Shaping a nanobody against an addiction module antidote protein

How does a binder cover a greasy surface without stranding the charges around it? That is the problem posed by this site on an addiction module antidote protein from Desulfovibrionaceae. Its helices present flexible, nonpolar methionines among acidic, basic and amide side chains, while nearby loops expose backbone groups that need hydrogen bonds from either water or protein.

The target, which may be one domain of the protein: MSKELRGAVPFDEGMADMYRKNPEMAAGMLNQCLEDGDAEMLLVTLRQIAKAFGGVSHVAEMAGLSETSLYRTLSRNGNPNLKTLMSISNVIGMRLAFVPKTPSSARP

The starting nanobody: QVQLQESGGGLVQAGGSLRLSCAASGRTSGIQLMGWYRQAPGKERELVATIIRSGYTNYADSVRGRFTIARDNAKNTVYLQMNSLNPEDTAVYYCNAKKYDPERDEFYTYWGQGTQVTVSS

Predicted complex (target, then binder):
């Protein structure tokens, strides 16, 4: 029985595969950050999901950004402009949308 | 930083039910998702169910419709209600949490010790 996984375990291929197979969960995690108003968590969560879609270097390339710029933008202290956030979202297969705040809380 | 304590495993006859619990303690702020994985003898660990803080859930196909994951945010506890159990559900069930660590600027996975579920025919 392995006990080595009790502490910090870095991102691994199993997590990447989970995000790729479950885009609804990845979107749910991002939307949870938005509902909380937690921009820092939103950015670092985007970075984690970007790792599943080829890594920060690949996402930067596809979004037309330098890797350094994207890494800084997806840090907890980042402040992406709207065009940048839209570009990153498109690369990871997500769309930004406005949702009214008074909808039913039930989910299908 | 985070300790996960599972409970509720045991021996049950096929067709029966069990409810697993996993309590998170320690530095639990920043946990974004919790869930359950299982590992049967000679098999790889596999995802069973996950839930995020807002209540969004995901299930493996093999348990969809039979298992339900739920979260009690006030207690930092997740539950797995397992119904219509069959011998193929026999495994060690592990609680899992993913949390952002601001000192390392990275997400980390925490695992519980596991709880045995045995379904007899």
């Amino acid at each position: 029985m392995s006990k080595e996984l009790r502490g910090a375990v870095p991102f691994d291929e199993g997590m990447a595969d989970m995000y790729r197979k479950n885009p609804e969960m990845a979107a749910g995690m991002l939307n949870q950050c938005l509902e909380d108003g937690d921009a820092e968590m939103l950015l670092v969560t985007l970075r984690q999901i970007a790792k599943a879609f080829g890594g920060v270097s690949h996402v930067a390339e596809m979004a037309g950004l330098s890797e350094t710029s994207l890494y800084r933008t997806l840090s907890r202290n980042g402040n992406p402009n709207l065009k940048t956030l839209m570009s990153i979202s498109n690369v990871i297969g997500m769309r930004l949308a406005f949702v009214p705040k008074t909808p039913s809380s039930a989910r299908p | 930083q985070v300790q996960l304590q599972e409970s509720g495993g045991g021996l049950v006859q096929a067709g029966g039910s069990l409810r697993l619990s996993c309590a998170a303690s320690g530095r639990t702020s920043g946990i974004q998702l919790m869930g359950w994985y299982r590992q049967a003898p000679g098999k790889e660990r596999e995802l069973v169910a996950t839930i995020i803080r807002s209540g969004y859930t995901n299930y493996a196909d093999s348990v969809r419709g039979r298992f339900t994951i739920a979260r009690d945010n006030a207690k930092n506890t997740v539950y797995l209600q397992m119904n219509s159990l069959n011998p193929e559900d026999t495994a060690v069930y592990y609680c899992n949490a993913k949390k952002y660590d601001p000192e390392r600027d990275e997400f980390y996975t925490y695992w519980g010790q596991g709880t045995q579920v045995t379904v007899s025919s």

Every structure here is predicted, and every verdict on binding is computed from those models rather than measured. Residues are numbered sequentially along each chain, not by an antibody convention. All mutations are in the binder, and each candidate is built on and compared with the current lead, initially the starting nanobody.

1. What happens when Asp105Glu and Phe107Leu are made together in CDR3? Result: the candidate is predicted to bind more weakly and is set aside. Originally, Asp105 forms a salt bridge with target Arg47, while Phe107 lies against target Val44, Thr45 and Gln48. The mutant cannot be placed reliably on the target, so its contacts offer no explanation.

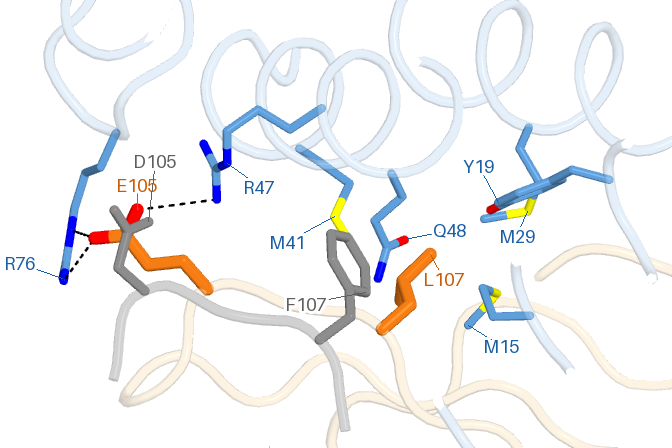
Asp105Glu and Phe107Leu, with old side chains in gray, new ones in orange, and target residues including Met41, Arg47 and Gln48 in blue. Dashes in these pictures mark polar contacts in a single prediction; the text goes by what most predictions agree on, which may be fewer bonds.

2. Does moving a side-chain branch in CDR1, through Leu33Ile, matter? Result: the prediction is essentially unchanged, and the starting nanobody remains the current lead. Leu33 only grazes target Met25, whereas Ile33 rests against target Met25 and Met29. Meanwhile, binder Phe107 loses contact with target Val44 and Thr45, so packing gained in one place may be offset in another.

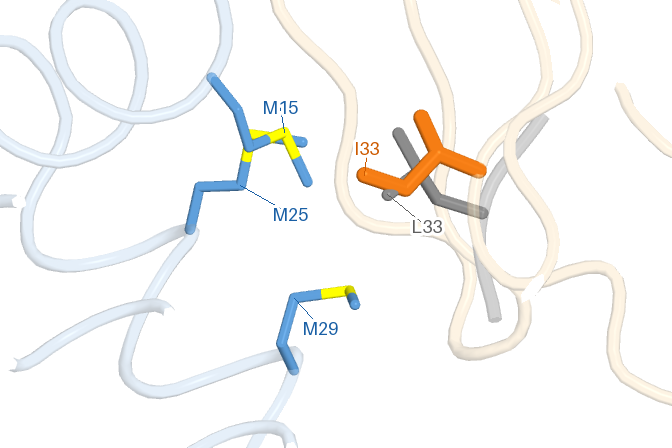
Leu33Ile beside target Met15, Met25 and Met29.

3. How does Gln32Met in CDR1 fare alongside Asp105Tyr in CDR3? Result: the modelled interface improves, and this becomes the current lead. Binder Met32 gives up glutamine's hydrogen bond to target Thr45, keeps its contacts with target Met29 and Met41, and adds target Gln32. Tyr105 trades the salt bridge to target Arg47 for broad packing on target Glu40, Leu43, Val44, Arg47 and Leu74 through Arg76. It also hydrogen-bonds to the target backbone at Val44, Leu74 and Ser75. A large ring with a polar tip plausibly suits this mixed surface, although neither mutation is tested alone.

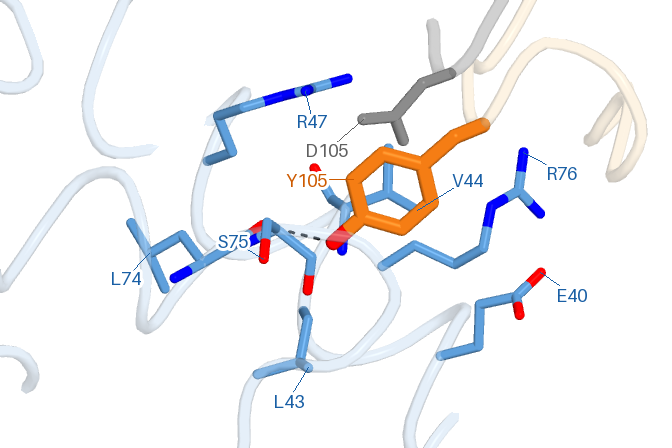
Asp105Tyr among target Glu40, Leu43, Val44, Arg47 and Leu74 through Arg76.

4. What follows from Tyr100Gly and Tyr105Pro in CDR3? Result: a predicted loss, so both tyrosines stay. Tyr100 hydrogen-bonds to target Glu40 and leans on target Met41 and Val44, but glycine scarcely reaches that methionine. Pro105 retains only a backbone hydrogen bond to target Arg47, and the binder shifts. Lost ring surface and altered loop flexibility could both contribute.

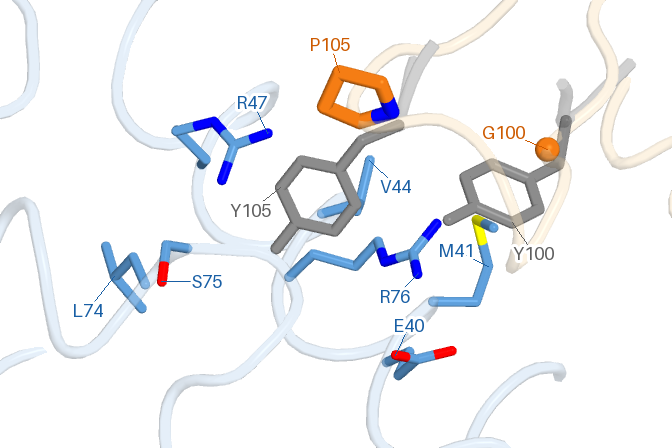
Tyr100Gly and Tyr105Pro near target Glu40, Met41, Val44 and Arg47.

5. What about Tyr100Ile with Phe107Asn in the same loop? Result: this candidate comes out far behind in the prediction and is dropped. Ile100 contacts target Met41, Val44 and Thr45 but loses the hydrogen bond to target Glu40. Asn107 hydrogen-bonds to target Gln48, abandoning phenylalanine's packing on target Met29 and Val44, and the binder moves. A small polar amide may cover this nonpolar patch poorly, though the two effects cannot be separated.

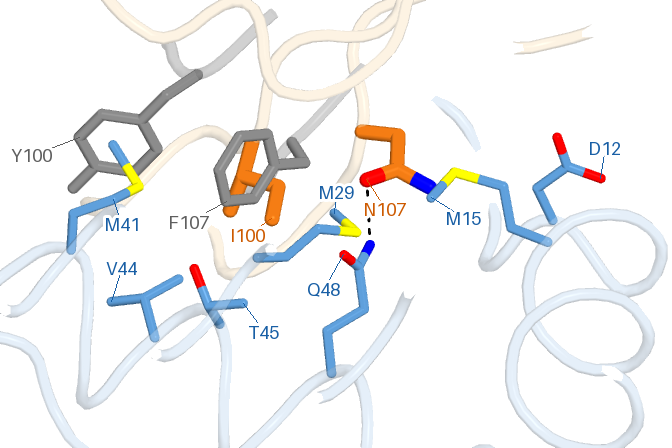
Tyr100Ile and Phe107Asn with target Met29, Met41, Val44, Thr45 and Gln48.

6. What does Phe107Leu do by itself? Result: the nanobody is predicted to bind more tightly, and Leu107 joins the current lead. Leucine gives up the ring's contacts with target Met29 and Val44, but stays against target Gln48 and gains a backbone hydrogen bond to it. Binder framework residues Tyr37 and Leu47 now meet target Met18 and Asn22, respectively. The smaller hydrophobe may let the nanobody settle differently. Candidate 1 includes this same mutation, so a pair's outcome need not describe each member.

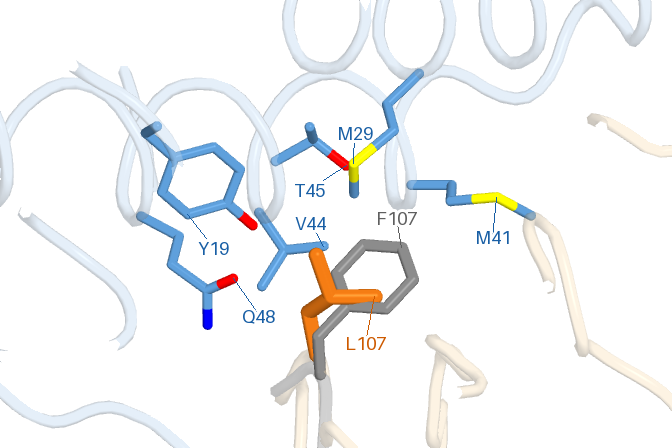
Phe107Leu alongside target Met29, Met41, Val44 and Gln48.

7. How does Leu33Ile behave in this background? Result: the modelled interface deteriorates, and Leu33 is kept. Ile33 preserves the contact with target Met29 and adds target Met15. However, the binder repositions, and its Tyr37, Leu47 and Thr50 lose their respective contacts with target Met18, Asn22 and Met25. A mutation that is neutral earlier may cost something here because there are new framework contacts to disturb.

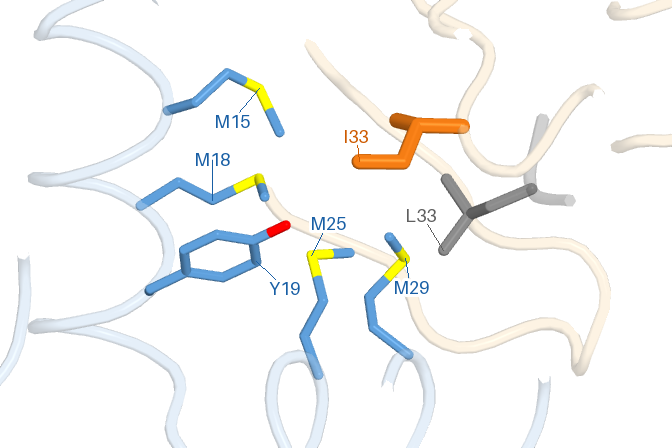
Leu33Ile with target Met15, Met18, Tyr19, Met25 and Met29.

8. What is the effect of Pro102Thr and Tyr110Val in CDR3? Result: predicted binding weakens, and neither is retained. Thr102 makes a backbone hydrogen bond to target Arg76, just as proline does. Tyr110 lies over target Gly7 and Ala8, whereas valine finds no lasting partner, and the binder changes position. Losing the ring's reach is a plausible cause, but losing proline's rigidity may also matter.

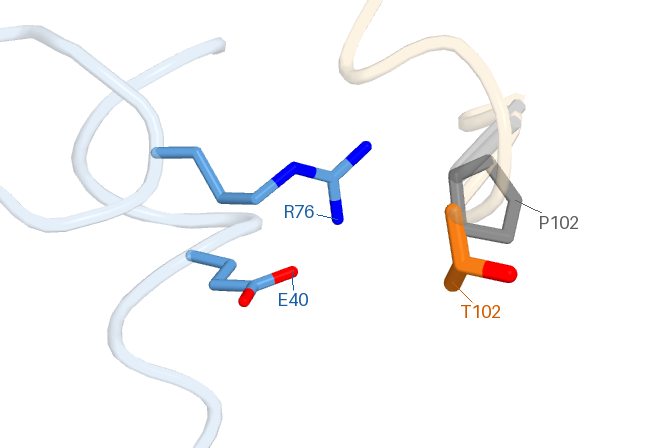
Pro102Thr near target Glu40 and Arg76.

9. Where do Tyr100Ser and Leu107Ile take the CDR3 interface? Result: a predicted gain, and both enter the current lead. Ser100 keeps contact with target Met41 while relinquishing target Glu40 and Val44. Ile107 retains the backbone hydrogen bond to target Gln48 and now nestles against target Met29, Met41, Val44 and Thr45. One reading is that shrinking residue 100 makes room for isoleucine to occupy the nonpolar patch. Next door, binder Glu106 gains a hydrogen bond to target Gln48.

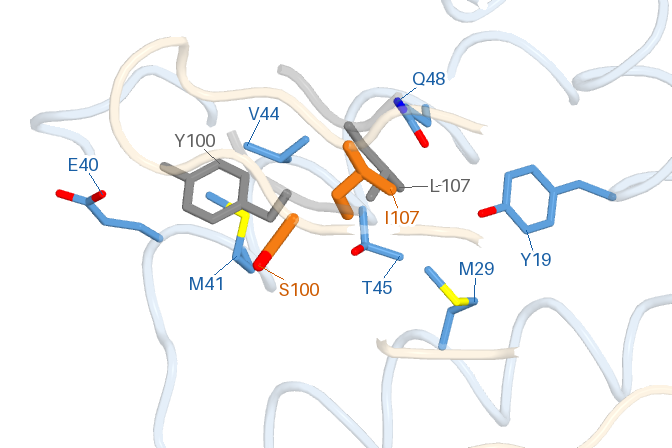
Tyr100Ser and Leu107Ile among target Met29, Glu40, Met41, Val44, Thr45 and Gln48.

10. What if Ser100Tyr is combined with Glu106Leu in CDR3? Result: the predicted loss is large, and the current lead stands. Tyr100 recovers its hydrogen bond to target Glu40 and its packing on target Val44. Glu106, however, supplies a salt bridge to target Arg47 and a hydrogen bond to target Gln48, while leucine merely brushes the arginine. A hydrocarbon side chain can replace neither interaction, which probably accounts for part of the loss.

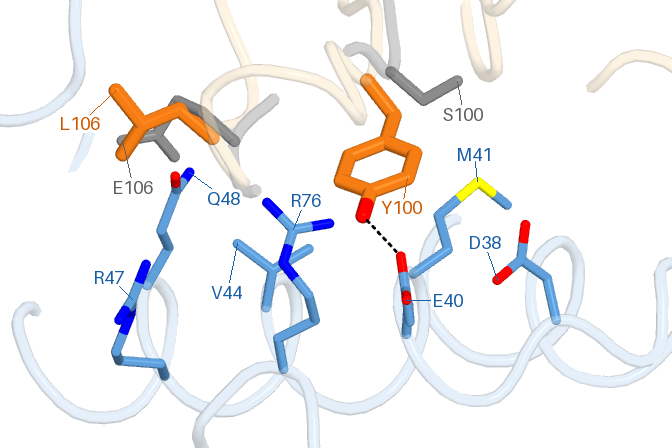
Ser100Tyr and Glu106Leu with target Glu40, Met41, Val44, Arg47 and Gln48.

11. How do the neighbouring mutations Glu106Leu and Ile107Leu act together? Result: they come out behind in the prediction and are discarded. The binder adopts a different placement, taking both residues away from their helical partners. Leu106 skims target Val9, Pro10 and Phe11, while Leu107 pairs its backbone with target Val9 and contacts target Phe11, Gly14 and Met15. This suggests that glutamate and isoleucine together help hold the loop in position.

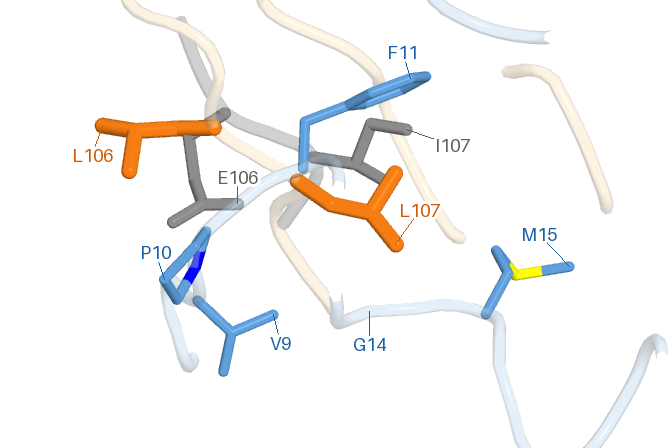
Glu106Leu and Ile107Leu near target Val9, Pro10, Phe11, Gly14 and Met15, with the old binder superimposed on the new pose.

12. What comes of Arg104Ile and Glu106Trp, which exchange CDR3 charges for hydrophobic bulk? Result: the modelled interface deteriorates sharply, so both charged residues stay. Arg104 forms a salt bridge with target Glu4 and touches target Leu5, but isoleucine holds no consistent contact. In the shifted complex, Trp106 lies on target Ala8 instead of engaging target Arg47 and Gln48. Extra nonpolar surface appears a poor substitute for matched charges here.

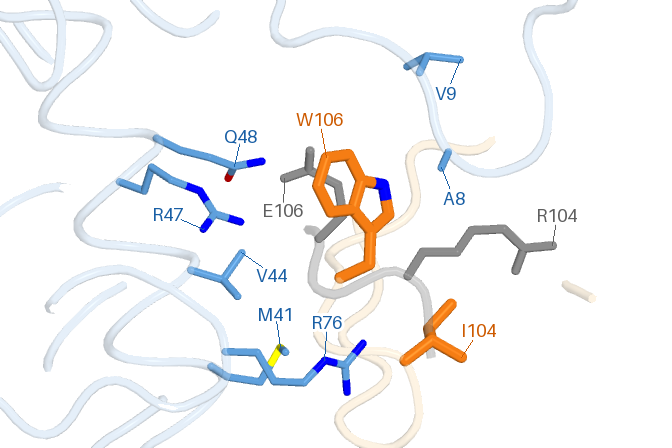
Arg104Ile and Glu106Trp with target Ala8, Val9, Arg47 and Gln48.

13. What happens when CDR1 and CDR3 trade isomers, through Leu33Ile and Ile107Leu? Result: the candidate is predicted to bind much more weakly and is not kept. Residue 33 still meets target Met29, but Leu107 retains only target Met41, losing the wider packing and the backbone hydrogen bond to target Gln48. The binder also shifts and sheds framework contacts. Since size and charge are unchanged, side-chain shape is the likely cause, at either or both positions.

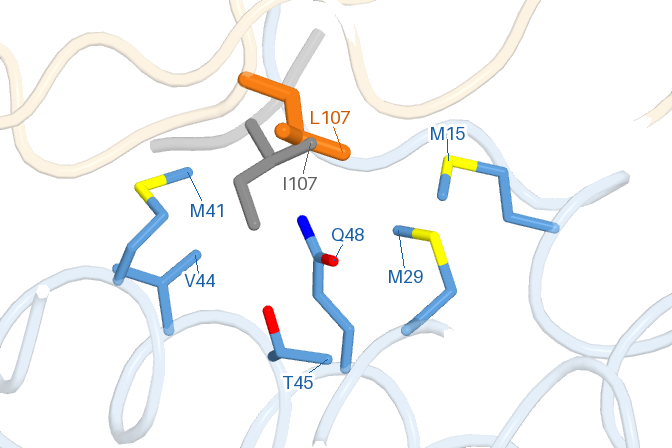
Ile107Leu beside target Met29, Met41, Val44, Thr45 and Gln48.

14. What does Ser100Tyr do alone? Result: a predicted loss, leaving Ser100 in place. Tyrosine adds a hydrogen bond to target Glu40 and packs more widely than serine, yet binder Ile107 loses target Met41 and binder Thr50 loses target Met25. The ring may compete with Ile107 for space. The larger loss in candidate 10 also suggests that Glu106Leu carries its own cost there.

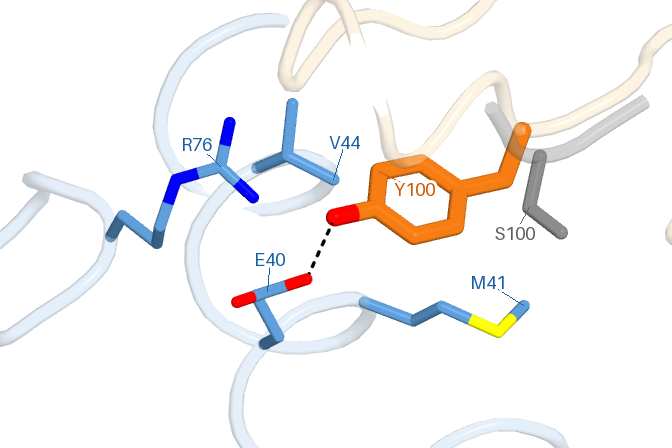
Ser100Tyr near target Glu40, Met41, Val44 and Arg76.

15. How does the interface respond to Arg53Asn in CDR2 and Arg104Asp in CDR3? Result: the pair falls far behind in the prediction, and both arginines are retained. In the current lead, Arg53 forms a salt bridge with target Asp36, as Arg104 does with target Glu4. Removing one positive charge and reversing the other probably spoils that match, but the model gives no dependable arrangement in which to check.

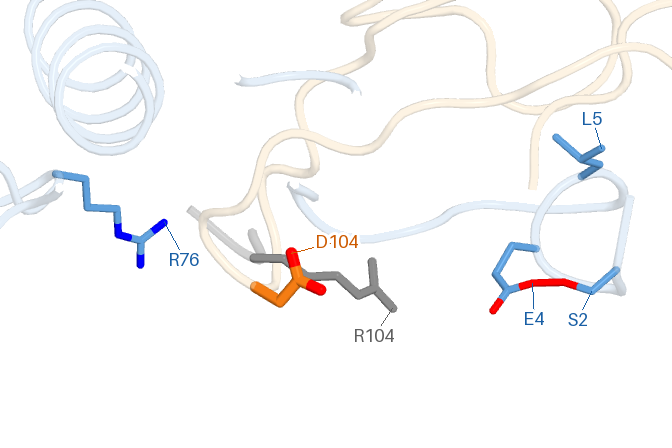
Arg104Asp with target Ser2, Glu4, Leu5 and Arg76.

16. What does pairing Leu33Ile with Glu106Leu bring? Result: predicted binding is far weaker, and the current lead is unchanged. Leu33 ordinarily contacts target Met29, and Glu106 engages target Arg47 and Gln48. The mutant's placement is too uncertain to reveal new contacts, although the outcome agrees with the losses in candidates 7 and 10.

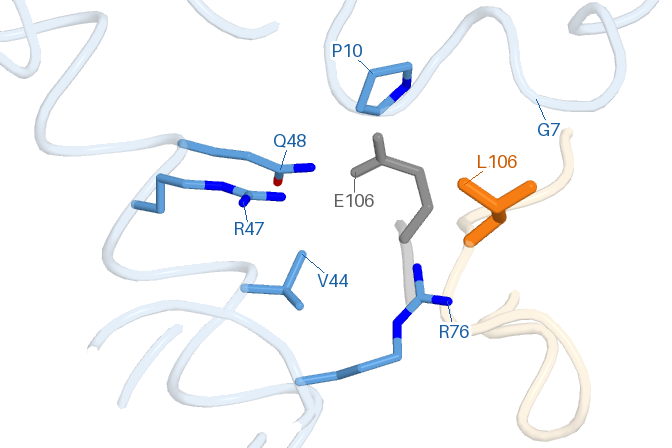
Glu106Leu alongside target Val44, Arg47, Gln48 and Arg76.

The best design overall is candidate 9, which carries Gln32Met, Tyr100Ser, Asp105Tyr and Phe107Ile relative to the start. It comes out far ahead of the starting nanobody in the prediction, and its interface is modelled with confidence.

Its sequence: QVQLQESGGGLVQAGGSLRLSCAASGRTSGIMLMGWYRQAPGKERELVATIIRSGYTNYADSVRGRFTIARDNAKNTVYLQMNSLNPEDTAVYYCNAKKSDPERYEIYTYWGQGTQVTVSS

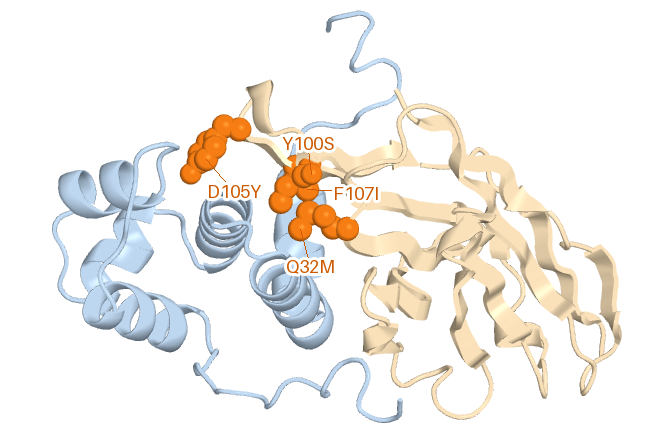
The whole final complex, with the target in pale blue, the binder in pale orange, and side chains that differ from the start as orange spheres.

What, then, does this target want from a binder? The predictions favor a CDR3 with tyrosine at 105, spanning target Val44 and the backbone from target Leu74 to Arg76, and an aliphatic side chain at 107. The preferred combination places Ile107 on target Met29, Met41, Val44 and Thr45, with a small serine at binder position 100. In CDR1, Met32 and Leu33 cover target Met29, although Met32's own contribution is not isolated.

Around that core, the predictions favor keeping complementary charges: binder Arg53 facing target Asp36, binder Arg104 facing target Glu4, and binder Glu106 facing target Arg47. Binder Tyr108, Thr109 and Tyr110 line the target's N-terminal loop, while binder Tyr37, Leu47 and Thr50 cover target Met18, Asn22 and Met25.

Mostly on evidence from paired mutations, the predictions disfavor removing those charges, stripping the rings from 105 or 110, and putting a polar amide at 107. Single mutations also argue against Leu33Ile once the framework is engaged, and against tyrosine at 100 beside Ile107. Both add local contacts while displacing others, so a side chain is best judged by its effect on the whole modelled interface.